The binder covers a largely hydrophobic patch on the probable chorismate pyruvate-lyase of Coxiella burnetii, bordered by an exposed strand edge and a helix bearing charged side chains.

Target sequence: MKKQLFWAPQNEIPSTLWTANERSWLTHPGSLTQRLRKTTDGQIQHHLLREVFDAPVDEETQLLGISQPELALIREIEWRYFESLWVAGRVVIPKKTLEREGSPLNHIGERSLGDILFANAKFTRGDLEFRQITADHPYYFYVKEIANGSCIWARRSLFYFERDPLLVSEIFSPALFLESSVSND

Starting minibinder, 83 residues: MTLDELIEEMERKGRDYANSDPEEILRLLRELLREAGKEFPEIAAEKEREFRRPPSALMAQFIRHEIKVYVEEERARRGGGRR

This is the structural model for those sequences.
């Protein structure tokens, strides 16, 4: 069985690797936050799990164009529908992006970053990339209790405040795909 | 507080940044710059020149880290100096 074990744009992912429902969620062009709220009639819950100054993983530093030993502001969040983890989120914001005058990223707090990114015209979005993650990838940590050894879909994209990047990565629990298809009307 | 104690206290707040008081972080940065200026005046002056206005608490954590890296490197150079 083939797996997508490296980051690739949508047009490079064989259509047999994901269901229509998986593709619809993963490739959603707008705000994932708004879609989660609409799908759950506002019952989806956002939790900020951690906000820390730490070193990004190597693939993140390469994508963001930053070098060791630079720190970034790292946000880790989850979206839960009742007890079910639907999405784990990881946001990596370099110093240069936080320094930009007028940046709203200095005071995110408990809010969904998606509400900030899609409300401010100074943000632009880079292309989405997708992969499946397995136990050997650092992002597996966020879903290991629900993954039970299986591989899990993730997406990532850069956003830019003016010209300075931040990285948004989202790890999609199988529960989302199962539970959203049952309640999808 | 000593330079090292100030660095450690600010690091503790950075590991739990969401629950940390931004005004306390800024107070610690002012003390850090003062203490760093006693032994490492170049890095203290550099960071003060880079920020013509008081930095945000977010920027304060980056400044602290940059000072820590400088101090560690400079101490290694001085302690491991050629003899």
């Amino acid at each position: 069985m083939k797996k997508q074990l490296f980051w690739a744009p949508q047009n490079e992912i064989p259509s047999t690797l994901w269901t229509a429902n998986e593709r619809s969620w993963l490739t959603h062009p707008g705000s994932l936050t708004q879609r989660l709220r609409k799908t759950t009639d506002g019952q989806i819950q956002h939790h900020l799990l951690r906000e820390v100054f730490d070193a990004p993983v190597d693939e993140e530093t390469q994508l963001l164009g930053i070098s060791q030993p630079e720190l970034a502001l790292i946000r880790e969040i989850e979206w839960r529908y009742f007890e079910s983890l639907w999405v784990a989120g990881r946001v990596v914001i370099p110093k240069k992006t936080l320094e930009r005058e007028g940046s709203p990223l200095n005071h995110i707090g408990e809010r969904s970053l998606g509400d900030i990114l899609f409300a401010n015209a100074k943000f632009t979005r880079g292309d989405l990339e997708f992969r499946q993650i397995t136990a050997d990838h650092p992002y597996y940590f966020y879903v290991k209790e629900i993954a039970n050894g299986s591989c899990i879909w993730a997406r990532r994209s850069l956003f830019y405040f003016e010209r300075d990047p931040l990285l948004v990565s989202e790890i999609f629990s199988p529960a989302l795909f199962l539970e959203s298809s049952v309640s999808n009307d | 507080m000593t330079l090292d104690e100030l660095i450690e206290e600010m690091e503790r707040k950075g590991r739990d940044y969401a629950n940390s008081d931004p005004e306390e972080i800024l107070r610690l940065l002012r003390e850090l710059l003062r203490e760093a200026g006693k032994e490492f005046p170049e890095i203290a002056a550099e960071k003060e020149r880079e920020f013509r206005r008081p930095p945000s608490a977010l920027m304060a954590q980056f400044i602290r880290h940059e000072i820590k890296v400088y101090v560690e490197e400079e101490r290694a150079r001085r302690g491991g100096g050629r003899r």

Binder Leu58 and Phe62, on helix 4, lie against target Phe53 and Leu98, while binder Gly14 and Tyr17 form backbone hydrogen bonds with the strand edge. All structures and effects on binding described here are computed predictions, not laboratory measurements. Each round alters the template, meaning the best design so far.

## Round 1

Here R15K+Y17F+Q61A is examined, and predicted binding is diminished. In the template, binder Arg15 grazes target Val52, while binder Tyr17 and Gln61 both rest on target Phe53. Alanine may leave that ring less covered, but the variant has no reliable modelled placement and the changes cannot be separated.

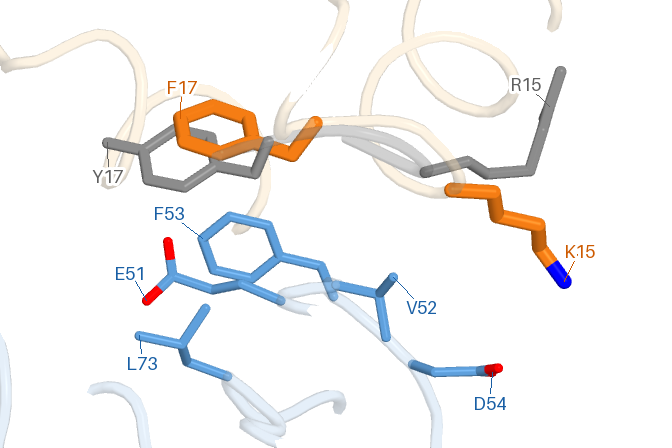
Y17F and R15K near target Glu51, Val52 and Phe53, with old side chains gray, new ones orange and target residues blue. These views use one predicted model apiece and draw its polar contacts as dashes; only those that persist from model to model count as bonds in the text.

## Round 2

Under R52A+R53E+H65Y, predicted affinity falls sharply. Neither binder arginine holds a lasting target contact, whereas binder His65 hydrogen-bonds to the backbone of target Pro69. Tyrosine may not fit there, or the charge shift may disturb helix 3; the modelled complex is too uncertain to say.

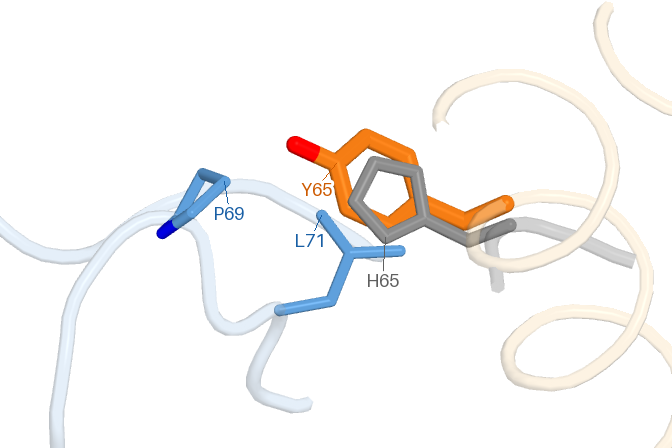
H65Y beside target Pro69 and Leu71.

## Round 3

The change E66Q greatly weakens predicted affinity. Binder Glu66 forms a salt bridge with target Lys95, and without it no dependable binding mode emerges. Glutamine is similar in size but neutral, which suggests that the charge matters.

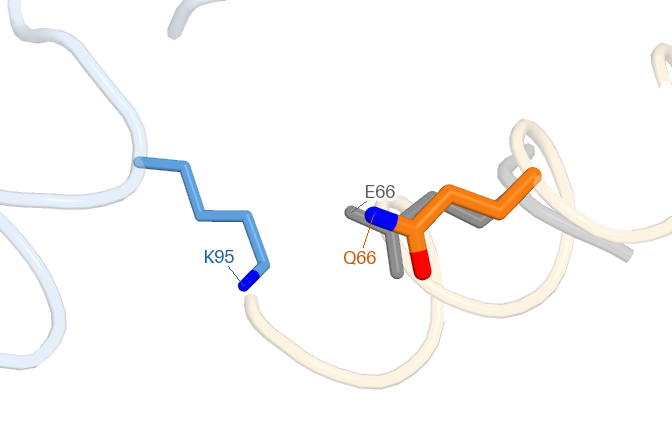
E66Q beside target Lys95.

## Round 4

Here G14F+H65M+E66Y is examined, and expected binding is greatly diminished. Binder Gly14, hydrogen-bonded to the backbone of target Phe53, gains a bulky ring, and the side chains bonding to target Pro69 and Lys95 are replaced. Any of these could explain why docking becomes uncertain.

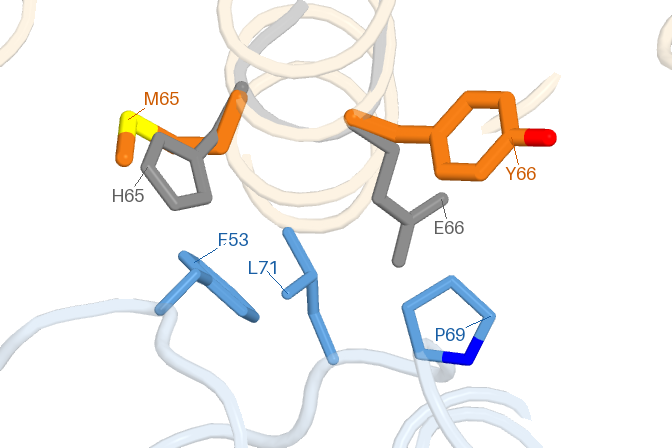
H65M and E66Y near target Phe53, Pro69 and Leu71, with the old binder laid onto the new pose.

## Round 5

Under A18R+Q61N+F62D, modelled affinity drops steeply. Binder Phe62 sits among target Phe53, Leu71, Ala72, Lys95 and Leu98. Burying a charged aspartate there would be costly, making it the likeliest cause, though it is not isolated and the new arrangement is unreliable.

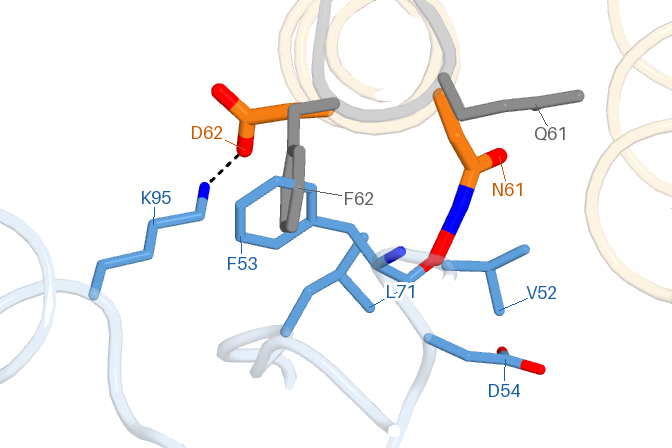
F62D and Q61N near target Phe53, Leu71 and Lys95, with the old binder superimposed on the new pose.

## Round 6

The combination Y17N+L58M+H65R weakens predicted affinity. It removes the binder ring lying on target Glu51 and Phe53, and puts longer, more flexible side chains at two contact positions on helix 4. With no trustworthy complex, the cause stays open.

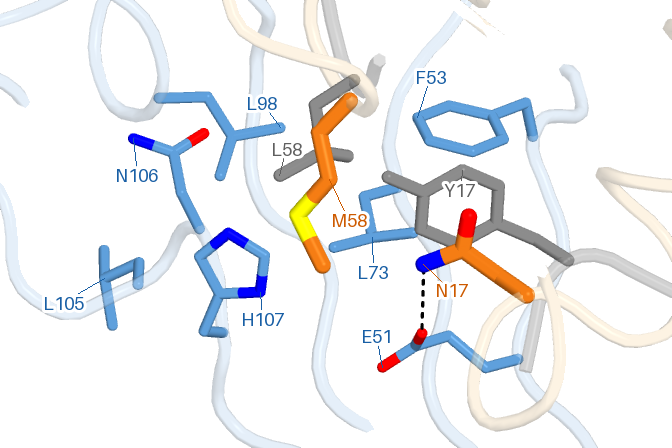
L58M and Y17N near target Glu51, Phe53 and Leu98.

## Round 7

Here L58K is examined alone, and computed binding is diminished. Binder Leu58 touches target Phe53, Leu73, Leu98 and Asn106. The lysine variant has no well-defined placement, plausibly because this mostly nonpolar site compensates poorly for a buried charge.

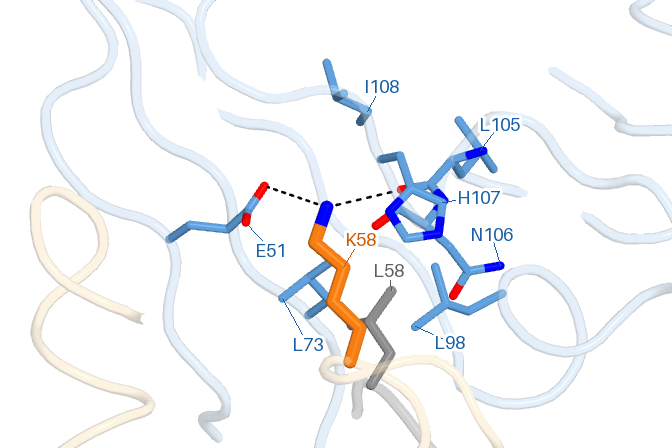
L58K near target Leu73, Leu98 and Asn106.

## Round 8

Under Y17H+M59G+E66Q, predicted affinity moves far downward. E66Q is already damaging alone. Glycine also removes the packing of binder Met59 against target Lys95, Leu98 and Glu99 and may loosen helix 4, although the new contacts cannot be read reliably.

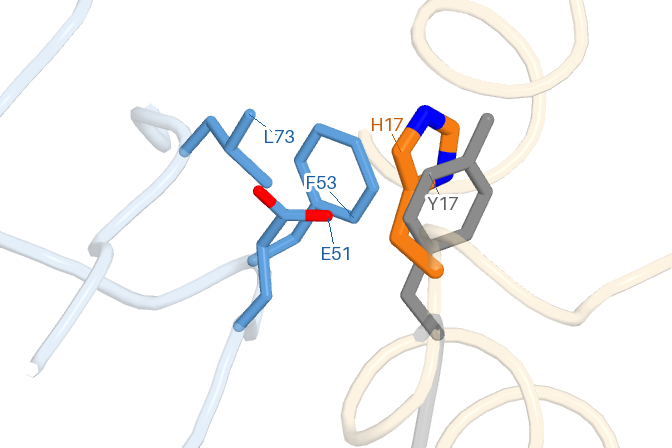
Y17H near target Glu51, Phe53 and Leu73.

## Round 9

The change L58I greatly improves predicted affinity, and this variant replaces the starting design as the template. Binder Ile58 keeps the contacts with target Phe53, Leu98 and Asn106 but loses Leu73, so contacts alone do not explain the gain. Isoleucine branches nearer the backbone and may fit the site more closely.

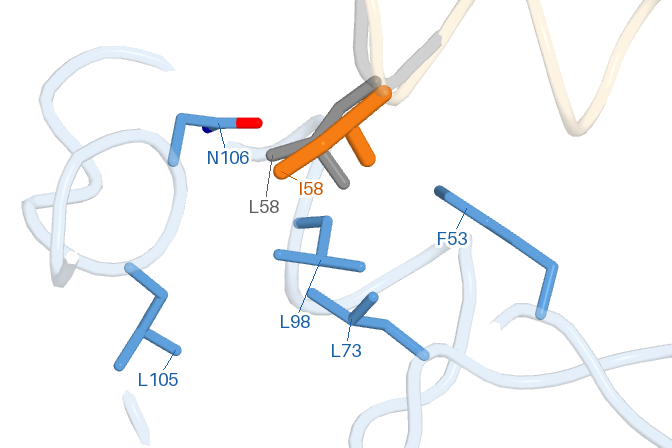
L58I among target Phe53, Leu73, Leu98 and Asn106.

## Round 10

Here Y17F+A18R+S56T is examined, and predicted binding is diminished. Binder Arg18 gains a hydrogen bond to the backbone of target Leu49, and binder Thr56 one to target Asn106. However, binder Gly14 loses its backbone bond, and binder Ile58 leaves target Phe53 and Leu98. Gains at the rim apparently fail to offset losses at the centre.

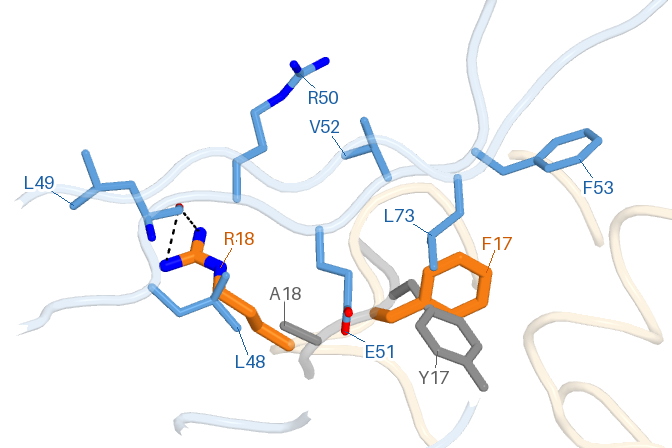
Y17F and A18R along target Leu48 to Phe53.

## Round 11

Under G14H+Y17W+I58V, expected affinity falls a long way. Two binder residues on the target's strand edge grow, while the one facing target Leu98 shrinks. Crowding and underfilling are both plausible, but no clear binding mode distinguishes them.

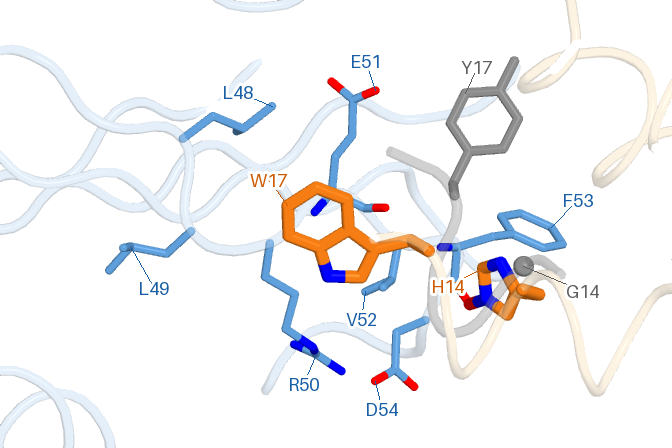
Y17W and G14H near target Glu51, Val52 and Phe53.

## Round 12

The combination G14F+Q61I+V69W severely weakens modelled affinity. In the template, binder Gly14 and Gln61 meet target Phe53, and binder Val69 touches target Pro69. The variant cannot be placed with confidence, perhaps because the added rings prevent a close approach.

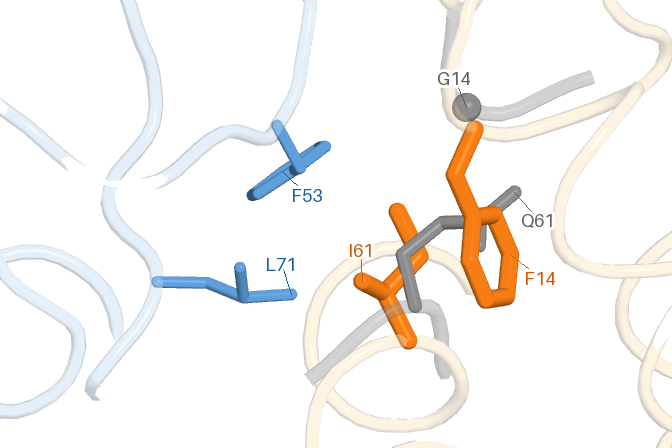
G14F and Q61I near target Phe53 and Leu71.

## Round 13

Here R15K+Y17F+P54L is examined. Predicted binding is enhanced, and all three changes enter the template. Binder Lys15 forms a salt bridge with target Asp54, and binder Leu54, in a loop, reaches target Glu99, which proline does not steadily contact. Binder Phe17 preserves tyrosine's contacts, suggesting that the hydroxyl is dispensable. No single change can be credited.

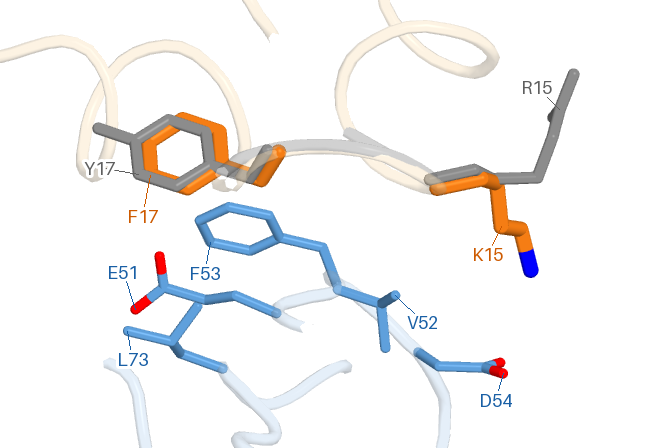
Y17F and R15K near target Glu51, Phe53 and Asp54.

## Round 14

Under K13L+Q61M+R64A, predicted affinity edges upward, and the set is carried forward. Binder Met61 lies on target Phe53 as glutamine does, and its nonpolar side chain may suit the ring better. Binder positions 13 and 64 have no persistent target contact before or after, while binder Ala18 gains a backbone hydrogen bond with target Glu51.

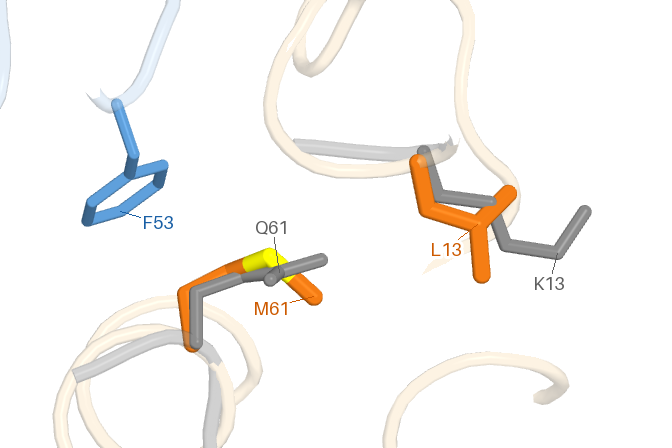
Q61M and K13L, shown with target Phe53.

## Round 15

The combination F17Y+H65I+V69W greatly weakens computed affinity. Binder Tyr17 keeps phenylalanine's contacts, and binder Trp69 spreads over target Pro69, Glu70 and Leu71. Yet binder Ile65 cannot make histidine's hydrogen bond to target Pro69, and binder Ala18 loses its backbone bond. These polar losses may outweigh the added packing.

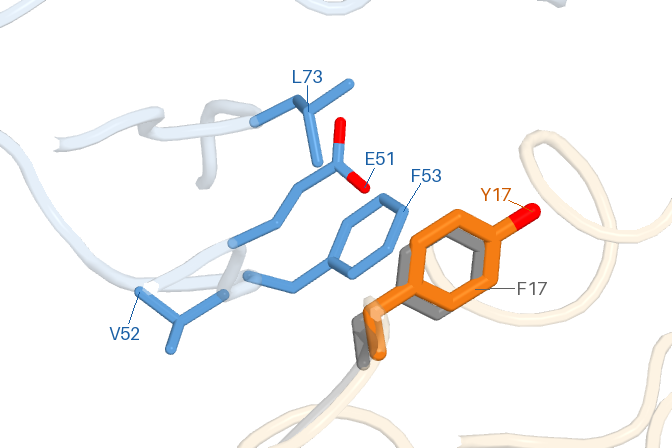
F17Y near target Glu51 and Phe53.

## Round 16

Here F62E is examined, and predicted binding is greatly diminished. The binder loses the ring seated among target Phe53, Ala72, Lys95 and Leu98, and no convincing complex remains. Despite the nearby lysine, this site appears to need hydrophobic bulk rather than an acid.

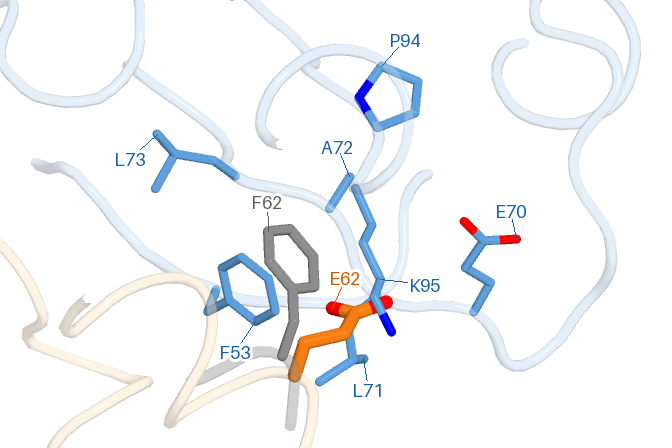
F62E near target Phe53, Leu71, Ala72 and Lys95.

## Round 17

Under M59K, modelled affinity moves downward. Binder Lys59 gains a salt bridge with target Glu99 but gives up methionine's contact with target Lys95, and binder Leu54, Phe62 and Glu66 each lose some packing. The ion pair seems not to repay that disturbance, and repulsion from target Lys95 may contribute.

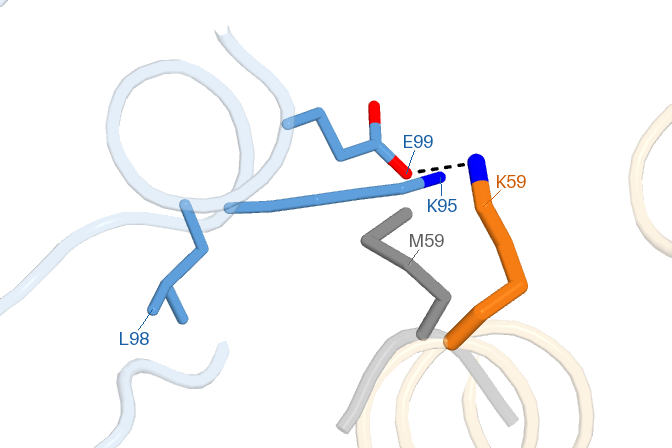
M59K near target Lys95, Leu98 and Glu99.

## Round 18

The change E66Q, repeated on the current template, weakens predicted affinity. Binder Gln66 still lies against target Lys95, but the salt bridge is gone. Contacts gained elsewhere do not compensate, which again points to the charge.

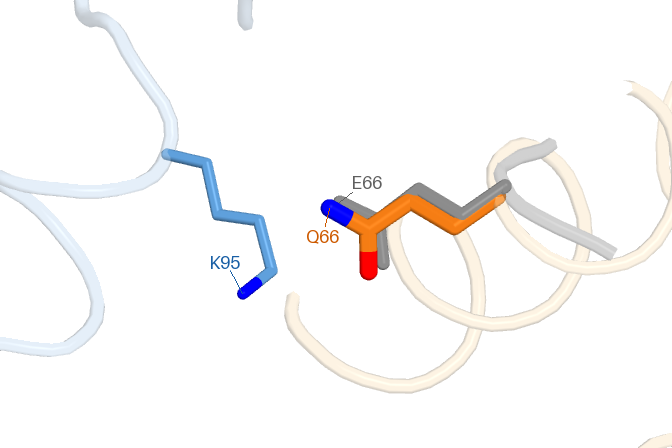
E66Q next to target Lys95.

## Round 19

Here S56N+M61P+H65N is examined. Predicted binding is essentially unaffected, and the template stays. Binder Asn65 reproduces histidine's hydrogen bond to target Pro69, and binder Asn56 only brushes target Asn106. Binder Pro61 still touches target Phe53, although proline usually strains a helix. Opposing effects could be cancelling.

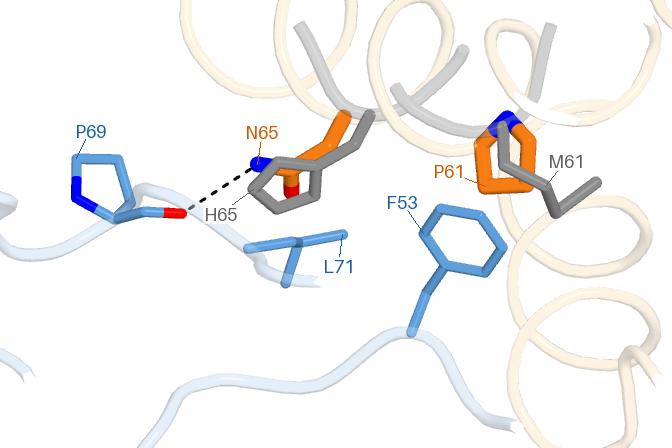
H65N and M61P near target Phe53, Pro69 and Leu71.

## The resulting design

The best design comes from round 14. It carries K13L+R15K+Y17F+P54L+L58I+Q61M+R64A, has a confidently modelled interface and is predicted to bind far better than the start.

Final sequence: MTLDELIEEMERLGKDFANSDPEEILRLLRELLREAGKEFPEIAAEKEREFRRLPSAIMAMFIAHEIKVYVEEERARRGGGRR

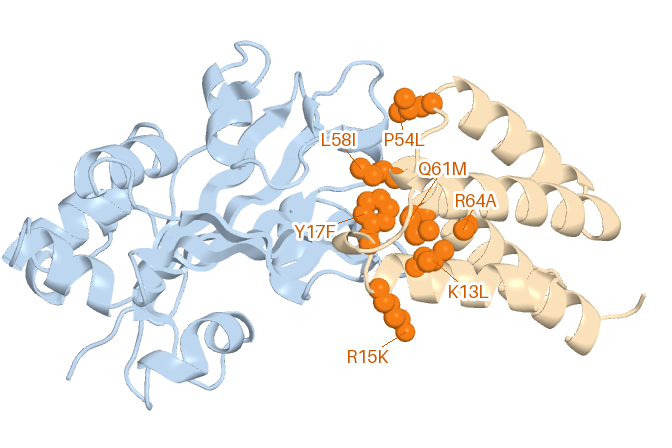
The whole final complex, with the target pale blue, the binder pale orange and side chains that differ from the start as orange spheres.

## What the target wants

The predictions favor hydrophobic cover over target Phe53 and Leu98, supplied by binder Phe62 and Ile58, with isoleucine clearly preferred to leucine. Methionines at binder positions 59 and 61 and leucine at 54 extend the packing, though the last two are supported only in combinations.

Around this core, they favor an acid at binder position 66 facing target Lys95 and, less certainly, a compact hydrogen-bond donor such as histidine or asparagine at 65 for the backbone of target Pro69. Binder Gly14, Phe17 and Ala18 hold the target's strand edge through backbone bonds, with the ring also resting on target Glu51 and Phe53.

The predictions disfavor lysine at binder positions 58 and 59, an acid at 62 and a neutral residue at 66. Bulk at 14 and tryptophan at 69 also fare poorly, though neither is tested alone. New peripheral contacts appear not to be worth having when they displace the central packing or the backbone bonds.